# Editing a nanobody against a DUF1488 family protein

The surface this nanobody covers is mostly β-strand, bordered by loops and a little helix. It belongs to the target, a DUF1488 family protein from Paraburkholderia. Every structure and binding outcome here is computed, and none is measured.

Target sequence: MSSIPLIWAAVPHNSDGVVFQIQLGRGLQRFHVSRRVLEDVFGLERKASDARQLELFYVHEQRILARASAKRSLASSATVSLQATDFGVSNDRERWERPSGIAHGLM

Starting nanobody: QVQLVETGGGLVQAGGSLRLSCAASGNISIIDVMGWFRQAPGKQRELVAAIIDPKHINYADSVKGRFTISRDNTKGSVYLQMNSLKPEDTAVYYCAADSIYSTESTFPYWGRGTQVTVSS

Predicted complex (target, then binder):
Amino acid sequence: MSSIPLIWAAVPHNSDGVVFQIQLGRGLQRFHVSRRVLEDVFGLERKASDARQLELFYVHEQRILARASAKRSLASSATVSLQATDFGVSNDRERWERPSGIAHGLM
Amino acid sequence: QVQLVETGGGLVQAGGSLRLSCAASGNISIIDVMGWFRQAPGKQRELVAAIIDPKHINYADSVKGRFTISRDNTKGSVYLQMNSLKPEDTAVYYCAADSIYSTESTFPYWGRGTQVTVSS
């Protein structure tokens, strides 16, 4: 049984992923999973529609909610952004951002 | 500024039904999400159901199949049809409203609640 109540999920007007809210103990917490994270972690196709972003969120809901609940902010009521590293995926920016002429296993 | 007013609570026998209504007034154009929460004595307030539109509805596991949330965006109203009520559903039911663009993690607008009592 799900132990983490999803309250709502929606795609913001700028079409950048999914914003959602869950109930954690006595409080509520907002999260954001960006379009980039949906692409990098969950295989979202480039230029996917808002409906497709939300569909993919629900396909992976259990995993996303589990990682969100583990990352909740104790010091802030602000929206918490989920990163690819929250799902065990390296940040692709580190792989190509500053090559010194040789790519290697910093990844 | 948004004000929320709940109606429809009361006493009902187990197996019975109630319909809660929540009317929003004030600057209702900023409301994206409406929902129902409940709090029983000695327990934490918990989600019952939340709705953005008919295709984006979420229910607590304990009420799925028995409760139906619906919304009339033109009136700023949200409803909760509660069927097959159990004594465990006894609680104060609160209407709440939020914007998906808020920077805060809480619902900023709450009604004062309506009592639902389910007798065995």

Numbering runs sequentially along each chain, with no antibody scheme. Each round edits the binder and compares the variant with the running best, initially the starting design.

## Round 1: S105→P

Problem: Does S105→P, in CDR3, reduce predicted binding?

Solution: Yes, it reduces it. Serine hydrogen-bonds to the target's Q29 and the backbones of R30, S77 and A78, while the proline variant has no dependable pose. Proline lacks both a hydroxyl and a backbone NH, so it probably cannot sustain this network.

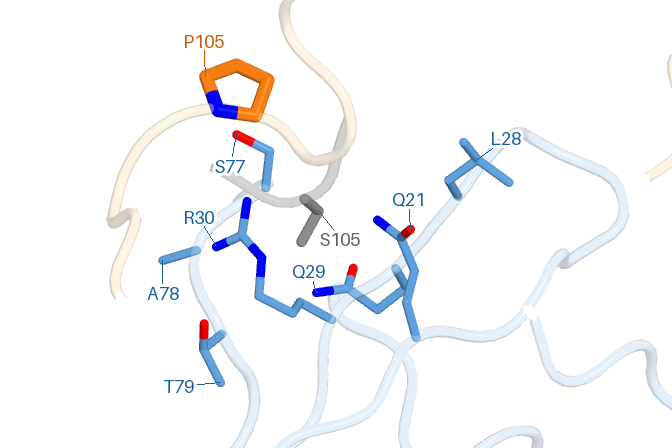
S105→P near target Q29, R30 and S77, with the old side chain gray, the new one orange and target residues blue. Each close-up shows one of several predicted models, with close polar atoms joined by dashes; a bond that most other predictions lack is treated as absent in the text.

## Round 2: N58→F

Problem: Would N58→F, in CDR2, be expected to bind less well than the running best?

Solution: Yes, less well. Asparagine rests against the target's L6 and I7 and hydrogen-bonds to the I7 backbone. Phenylalanine's side chain cannot make that bond, which may be why its variant is not placed reliably.

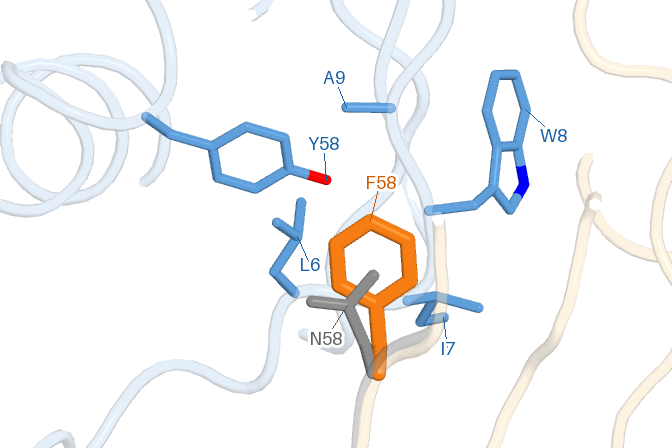
N58→F laid onto the earlier pose, near target L6 and I7.

## Round 3: S102→R

Problem: Quick sanity check on S102→R, in CDR3: predicted gain, loss, or wash?

Solution: Gain. Position 102 keeps its backbone hydrogen bond to the target's R30, although two positive charges now sit close together. The binder's T103 gains a backbone hydrogen bond to target T79, while its Y101 loses a bond to the target's H13 backbone. The benefit may come from the loop resettling. R102 is carried forward.

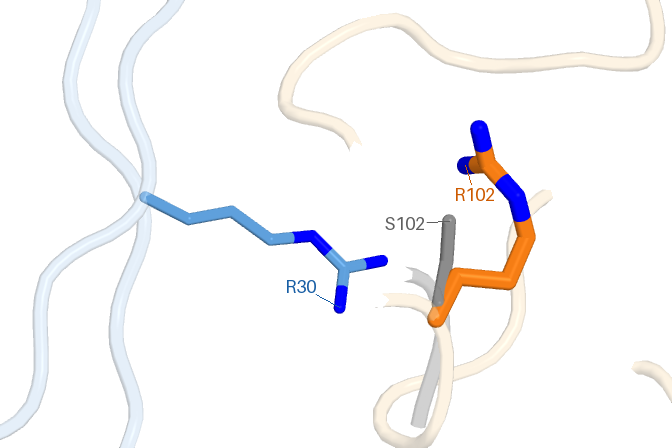
S102→R beside target R30.

## Round 4: N58→F

Problem: With R102 in place, does N58→F reduce predicted binding?

Solution: Yes, sharply. Asparagine's contacts with target L6 and I7 again give way to an uncertain pose, so the CDR3 edit does not rescue this one.

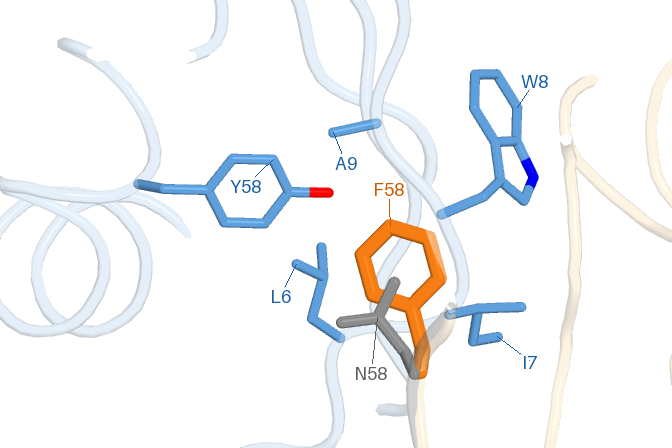
N58→F overlaid on the earlier pose, beside target L6, I7 and W8.

## Round 5: S105→W

Problem: Would the S105→W variant be expected to bind less well than the running best?

Solution: Yes, far less well. No trustworthy arrangement emerges. Tryptophan's large ring probably cannot fit where serine tucks between the target's Q29, R30 and S77.

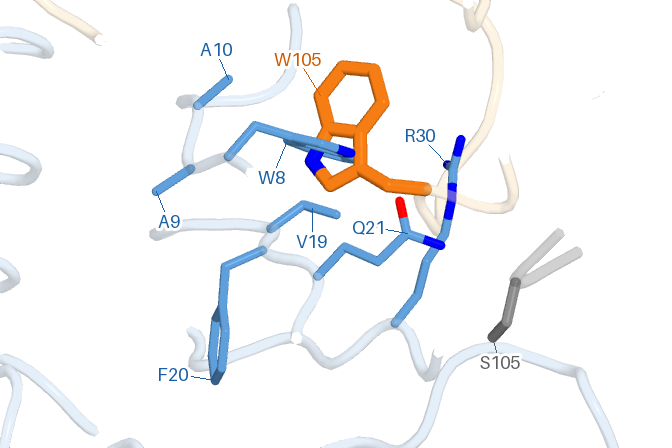
S105→W laid onto the earlier pose, near target W8, V19, Q21 and R30.

## Round 6: T103→I

Problem: Is T103→I, in CDR3, a predicted gain, loss, or wash?

Solution: Loss. Threonine hydrogen-bonds to the target's T79 through its backbone, and the isoleucine variant's placement is doubtful. Isoleucine has the same backbone atoms, so the contacts alone do not explain this.

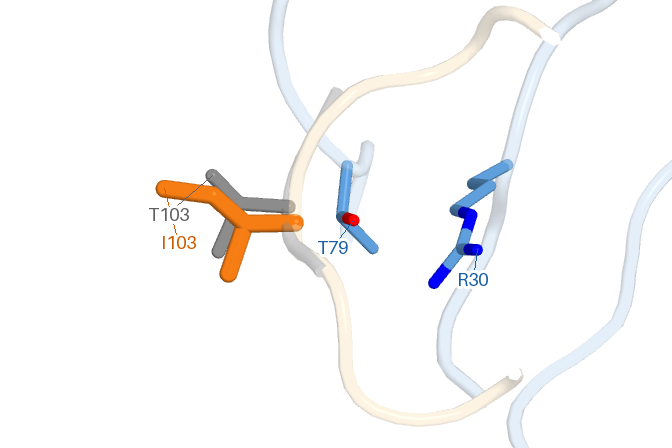
T103→I near target R30 and T79.

## Round 7: D98→N

Problem: Does D98→N, in CDR3, reduce modelled binding?

Solution: Yes, greatly. Aspartate forms a salt bridge with the target's R30, and with asparagine the complex cannot be modelled with confidence. The two side chains are nearly the same shape, which points to the negative charge as what matters.

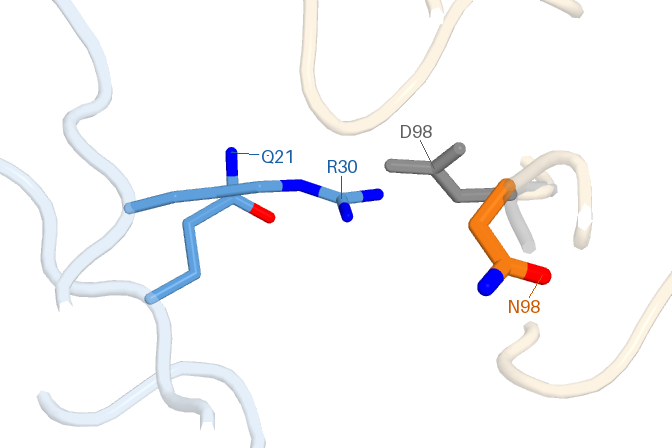
D98→N overlaid on the earlier pose, near target Q21 and R30.

## Round 8: D98→Y

Problem: Would D98→Y be predicted to bind less well than the running best?

Solution: Yes, less well. The pose is again unreliable. An aromatic ring can stack against arginine, but here it seems no substitute for the salt bridge to target R30.

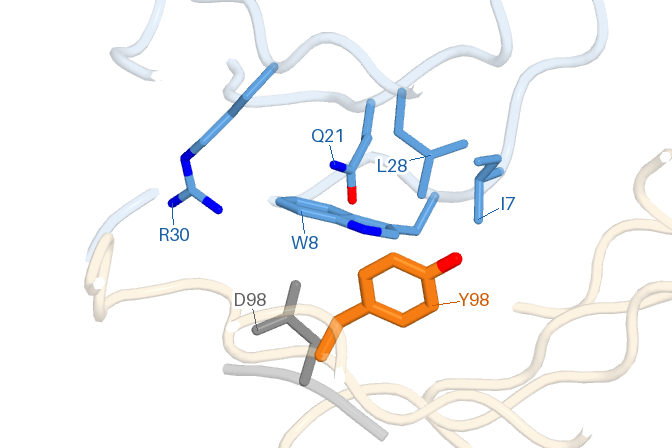
D98→Y among target W8, Q21, L28 and R30.

## Round 9: I100→A

Problem: Quick sanity check on I100→A, in CDR3: computed gain, loss, or wash?

Solution: A large loss. Isoleucine lies against the target's W8 and A10, with its backbone hydrogen-bonded to R30. The alanine variant finds no convincing position, plausibly because a lone methyl leaves that hydrophobic patch underfilled.

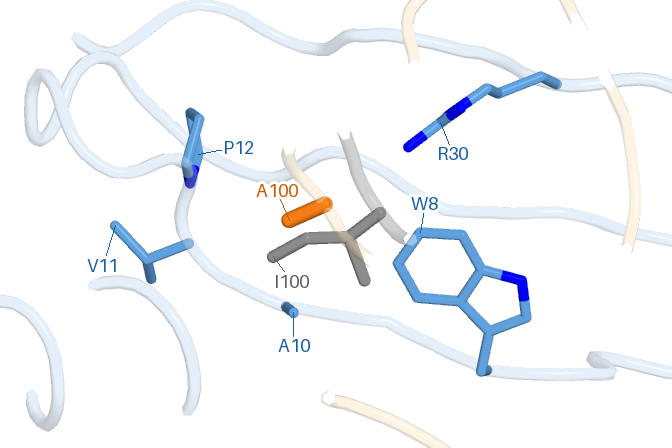
I100→A near target W8, A10 and R30.

## Round 10: N58→I

Problem: Does N58→I reduce predicted binding?

Solution: Yes, severely. Isoleucine might seem a natural partner for the target's L6 and I7, yet the binder's placement becomes uncertain. Like phenylalanine, it has no side-chain group to bond with the I7 backbone.

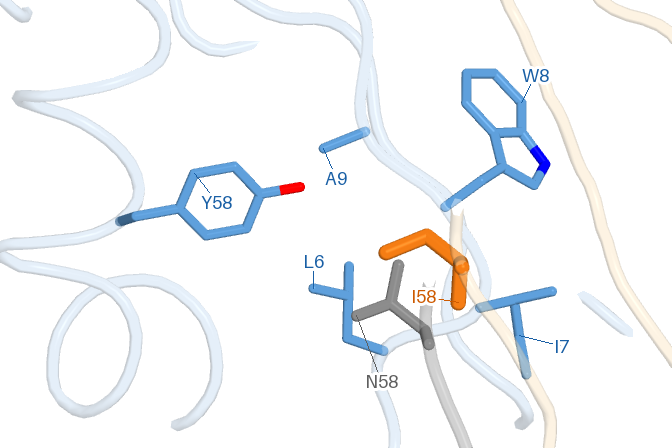
N58→I beside target L6 and I7.

## Round 11: Y101→D

Problem: Would Y101→D, in CDR3, be expected to bind less well than the running best?

Solution: No, it is predicted to bind better. Tyrosine touches and hydrogen-bonds to H13, in a target loop. Aspartate does both and also restores the bond to the H13 backbone lost in round 3. A short carboxylate may suit both the histidine ring and the backbone beside it. D101 joins R102 in the running best.

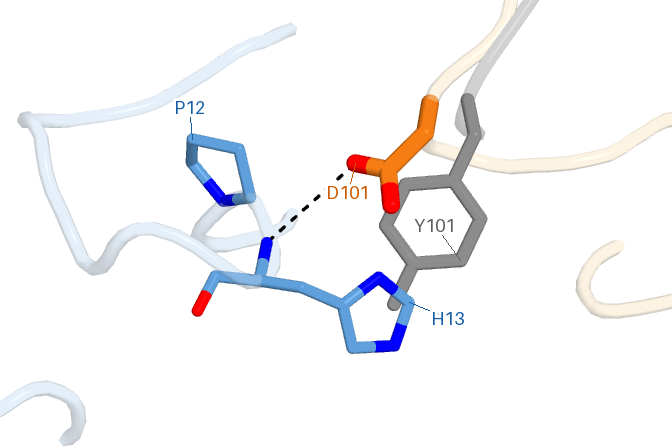
Y101→D beside target P12 and H13.

## Round 12: I52→F

Problem: Is I52→F, in CDR2, a predicted gain, loss, or wash?

Solution: A heavy loss. Isoleucine sits against the target's W8, whereas the phenylalanine variant yields no credible pose. Both are hydrophobic, so the ring's size or shape is the likely trouble.

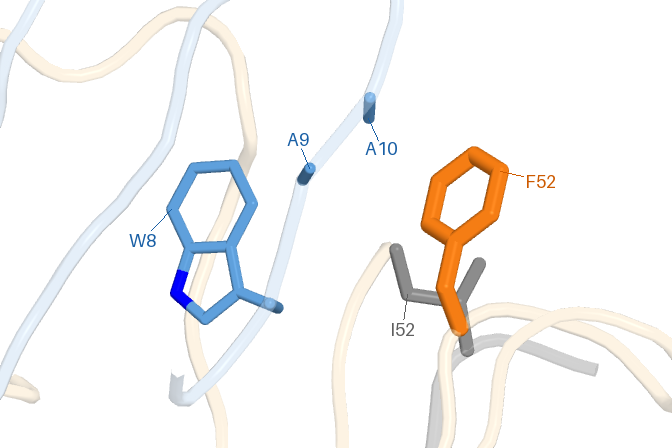
I52→F near target W8, A9 and A10.

## Round 13: R102→H

Problem: Does R102→H reduce predicted binding?

Solution: No, binding holds at about the same level. Histidine keeps the backbone bond to the target's R30 and leans on that residue without the like-charge pairing. That pairing therefore seems to cost little. With no clear improvement, R102 stays.

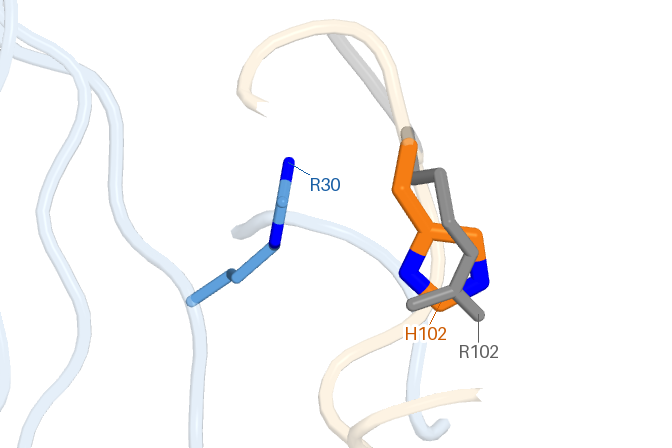
R102→H next to target R30.

## Round 14: N58→L

Problem: Would N58→L be expected to bind less well than the running best?

Solution: Yes, much less well, and its pose is in doubt. Leucine is close to asparagine in shape but nonpolar, strengthening the inference that the hydrogen bond to the target's I7 backbone is needed.

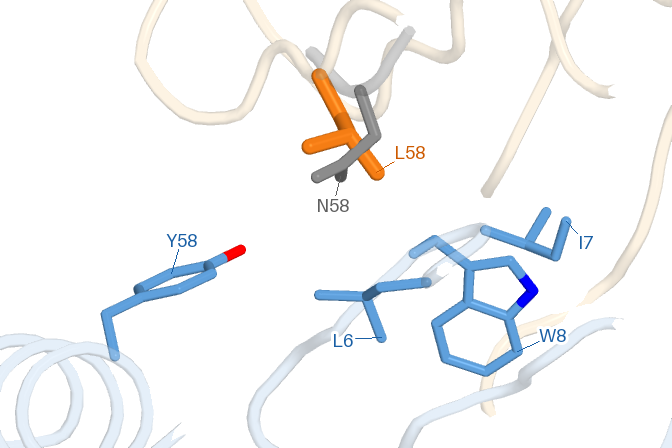
N58→L near target L6, I7 and W8.

## Round 15: T106→G

Problem: Quick sanity check on T106→G, in CDR3: predicted gain, loss, or wash?

Solution: A large gain. Threonine only grazes the target's Q21, while glycine hydrogen-bonds to it through the backbone. The binder's D98 also gains hydrogen bonds to target W8 and Q21. In exchange, binder S105 gives up its backbone bond to Q21 and its packing against R30, and binder F107 comes off Q21.

Having no side chain, glycine probably gives the loop room and freedom to settle against the strands. G106 is carried forward with D101 and R102.

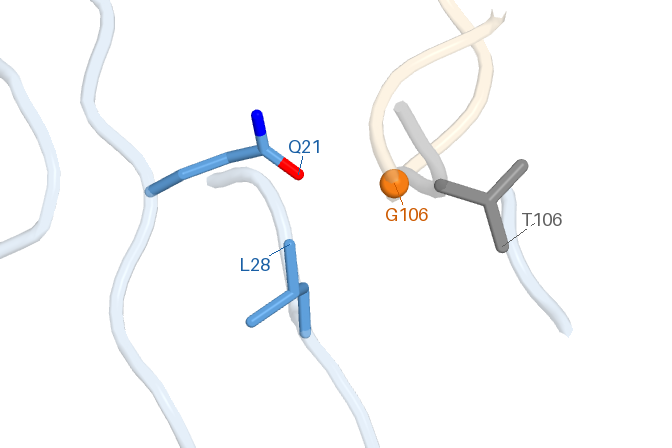
T106→G near target Q21 and L28.

## Round 16: I100→H

Problem: Does I100→H reduce modelled binding?

Solution: Yes, greatly. Histidine keeps isoleucine's contacts with target W8, A10 and R30. However, binder N58 loses its bond to the target's I7 backbone, and binder D101 no longer presses against H13. A flat, polar ring may fit this patch poorly enough to shift the interface.

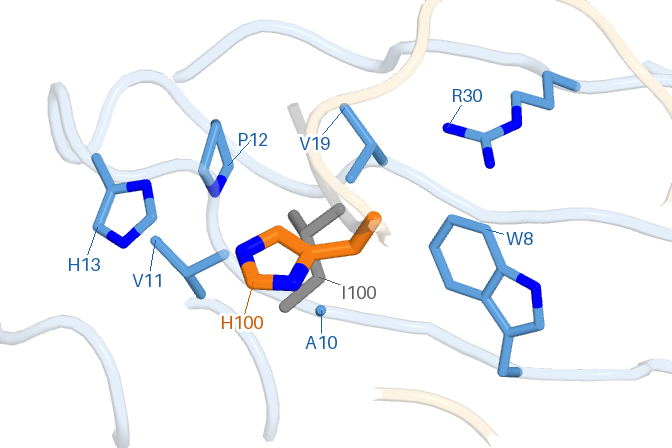
I100→H among target W8, A10, H13 and R30.

## Round 17: I100→V

Problem: Would I100→V be predicted to bind less well than the running best?

Solution: No, about as well. Valine retains the contacts with target W8, A10 and R30 and also touches P12, while the binder's framework R45 gains a backbone bond to target Q23. Taken with alanine and histidine, this suggests a preference for a branched hydrophobic side chain. I100 stays.

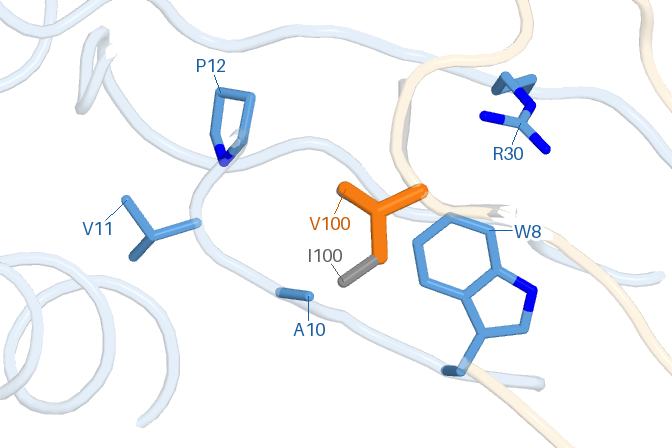
I100→V near target W8, A10 and P12.

## Round 18: G106→A

Problem: Is G106→A a computed gain, loss, or wash?

Solution: A steep loss. Alanine merely brushes the target's Q21, where glycine makes a backbone bond. Binder D98 loses its bonds to W8 and Q21, and binder S105 packs less against target S77, though binder F107 returns to Q21. Much of round 15 is undone, suggesting that even a methyl is too much here.

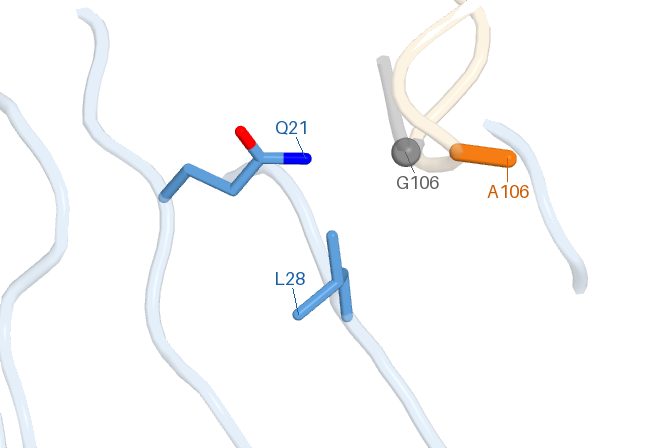
G106→A beside target Q21 and L28.

## Round 19: S105→Y

Problem: Does S105→Y reduce predicted binding?

Solution: Yes, by a wide margin. Tyrosine keeps the backbone pairing with target S77 and lies against L28, Q29 and S77. It loses serine's side-chain bonds to Q29 and the backbones of R30 and S77, presumably because its hydroxyl sits too far out.

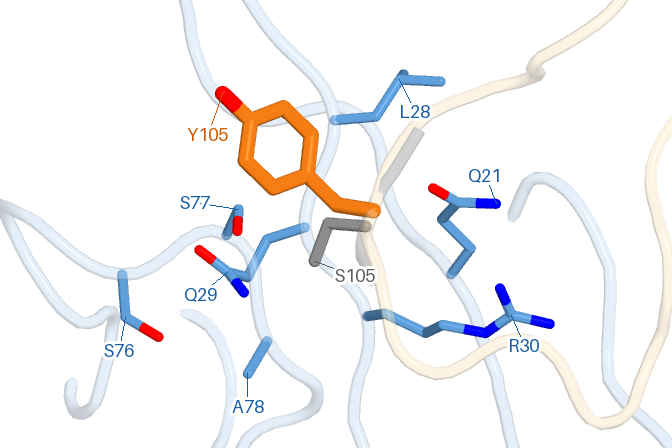
S105→Y among target L28, Q29, R30 and S77.

## What the target wants from a binder

The overall best design carries Y101→D/S102→R/T106→G. It has a confidently modelled interface and is predicted to bind far better than the start.

Final nanobody: QVQLVETGGGLVQAGGSLRLSCAASGNISIIDVMGWFRQAPGKQRELVAAIIDPKHINYADSVKGRFTISRDNTKGSVYLQMNSLKPEDTAVYYCAADSIDRTESGFPYWGRGTQVTVSS

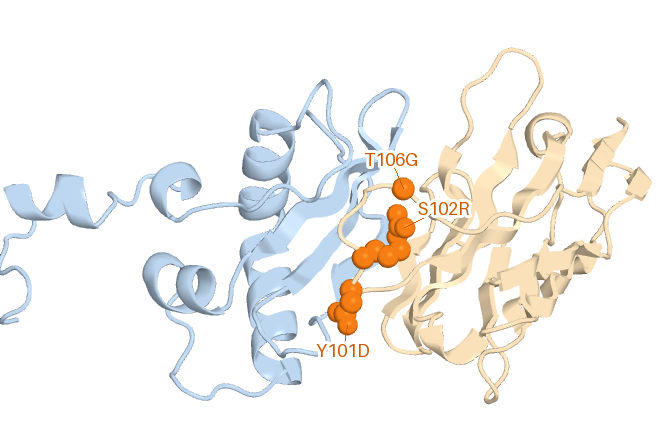
The final complex, with the target pale blue, the binder pale orange and side chains that differ from the start as orange spheres.

The predictions favor a binder that covers the target's I7 and W8 with well-fitted hydrophobic side chains: isoleucine at 52, and isoleucine or valine at 100. Binder V33, F37, L47, A50 and F107 also line this patch, though no round tests them.

Around it, they favor short polar side chains: N58 for the target's I7 backbone, a negative D98 for R30, D101 for H13, and S105 for Q29 and the nearby backbone. CDR3 does best with glycine at 106, against target Q21, and threonine is preferred to isoleucine at 103, beside T79. Position 102 accepts arginine or histidine.

The predictions argue against neutralizing the binder's D98, making 58 hydrophobic, placing a ring at 52 or 105, putting alanine or histidine at 100, or adding a side chain at 106.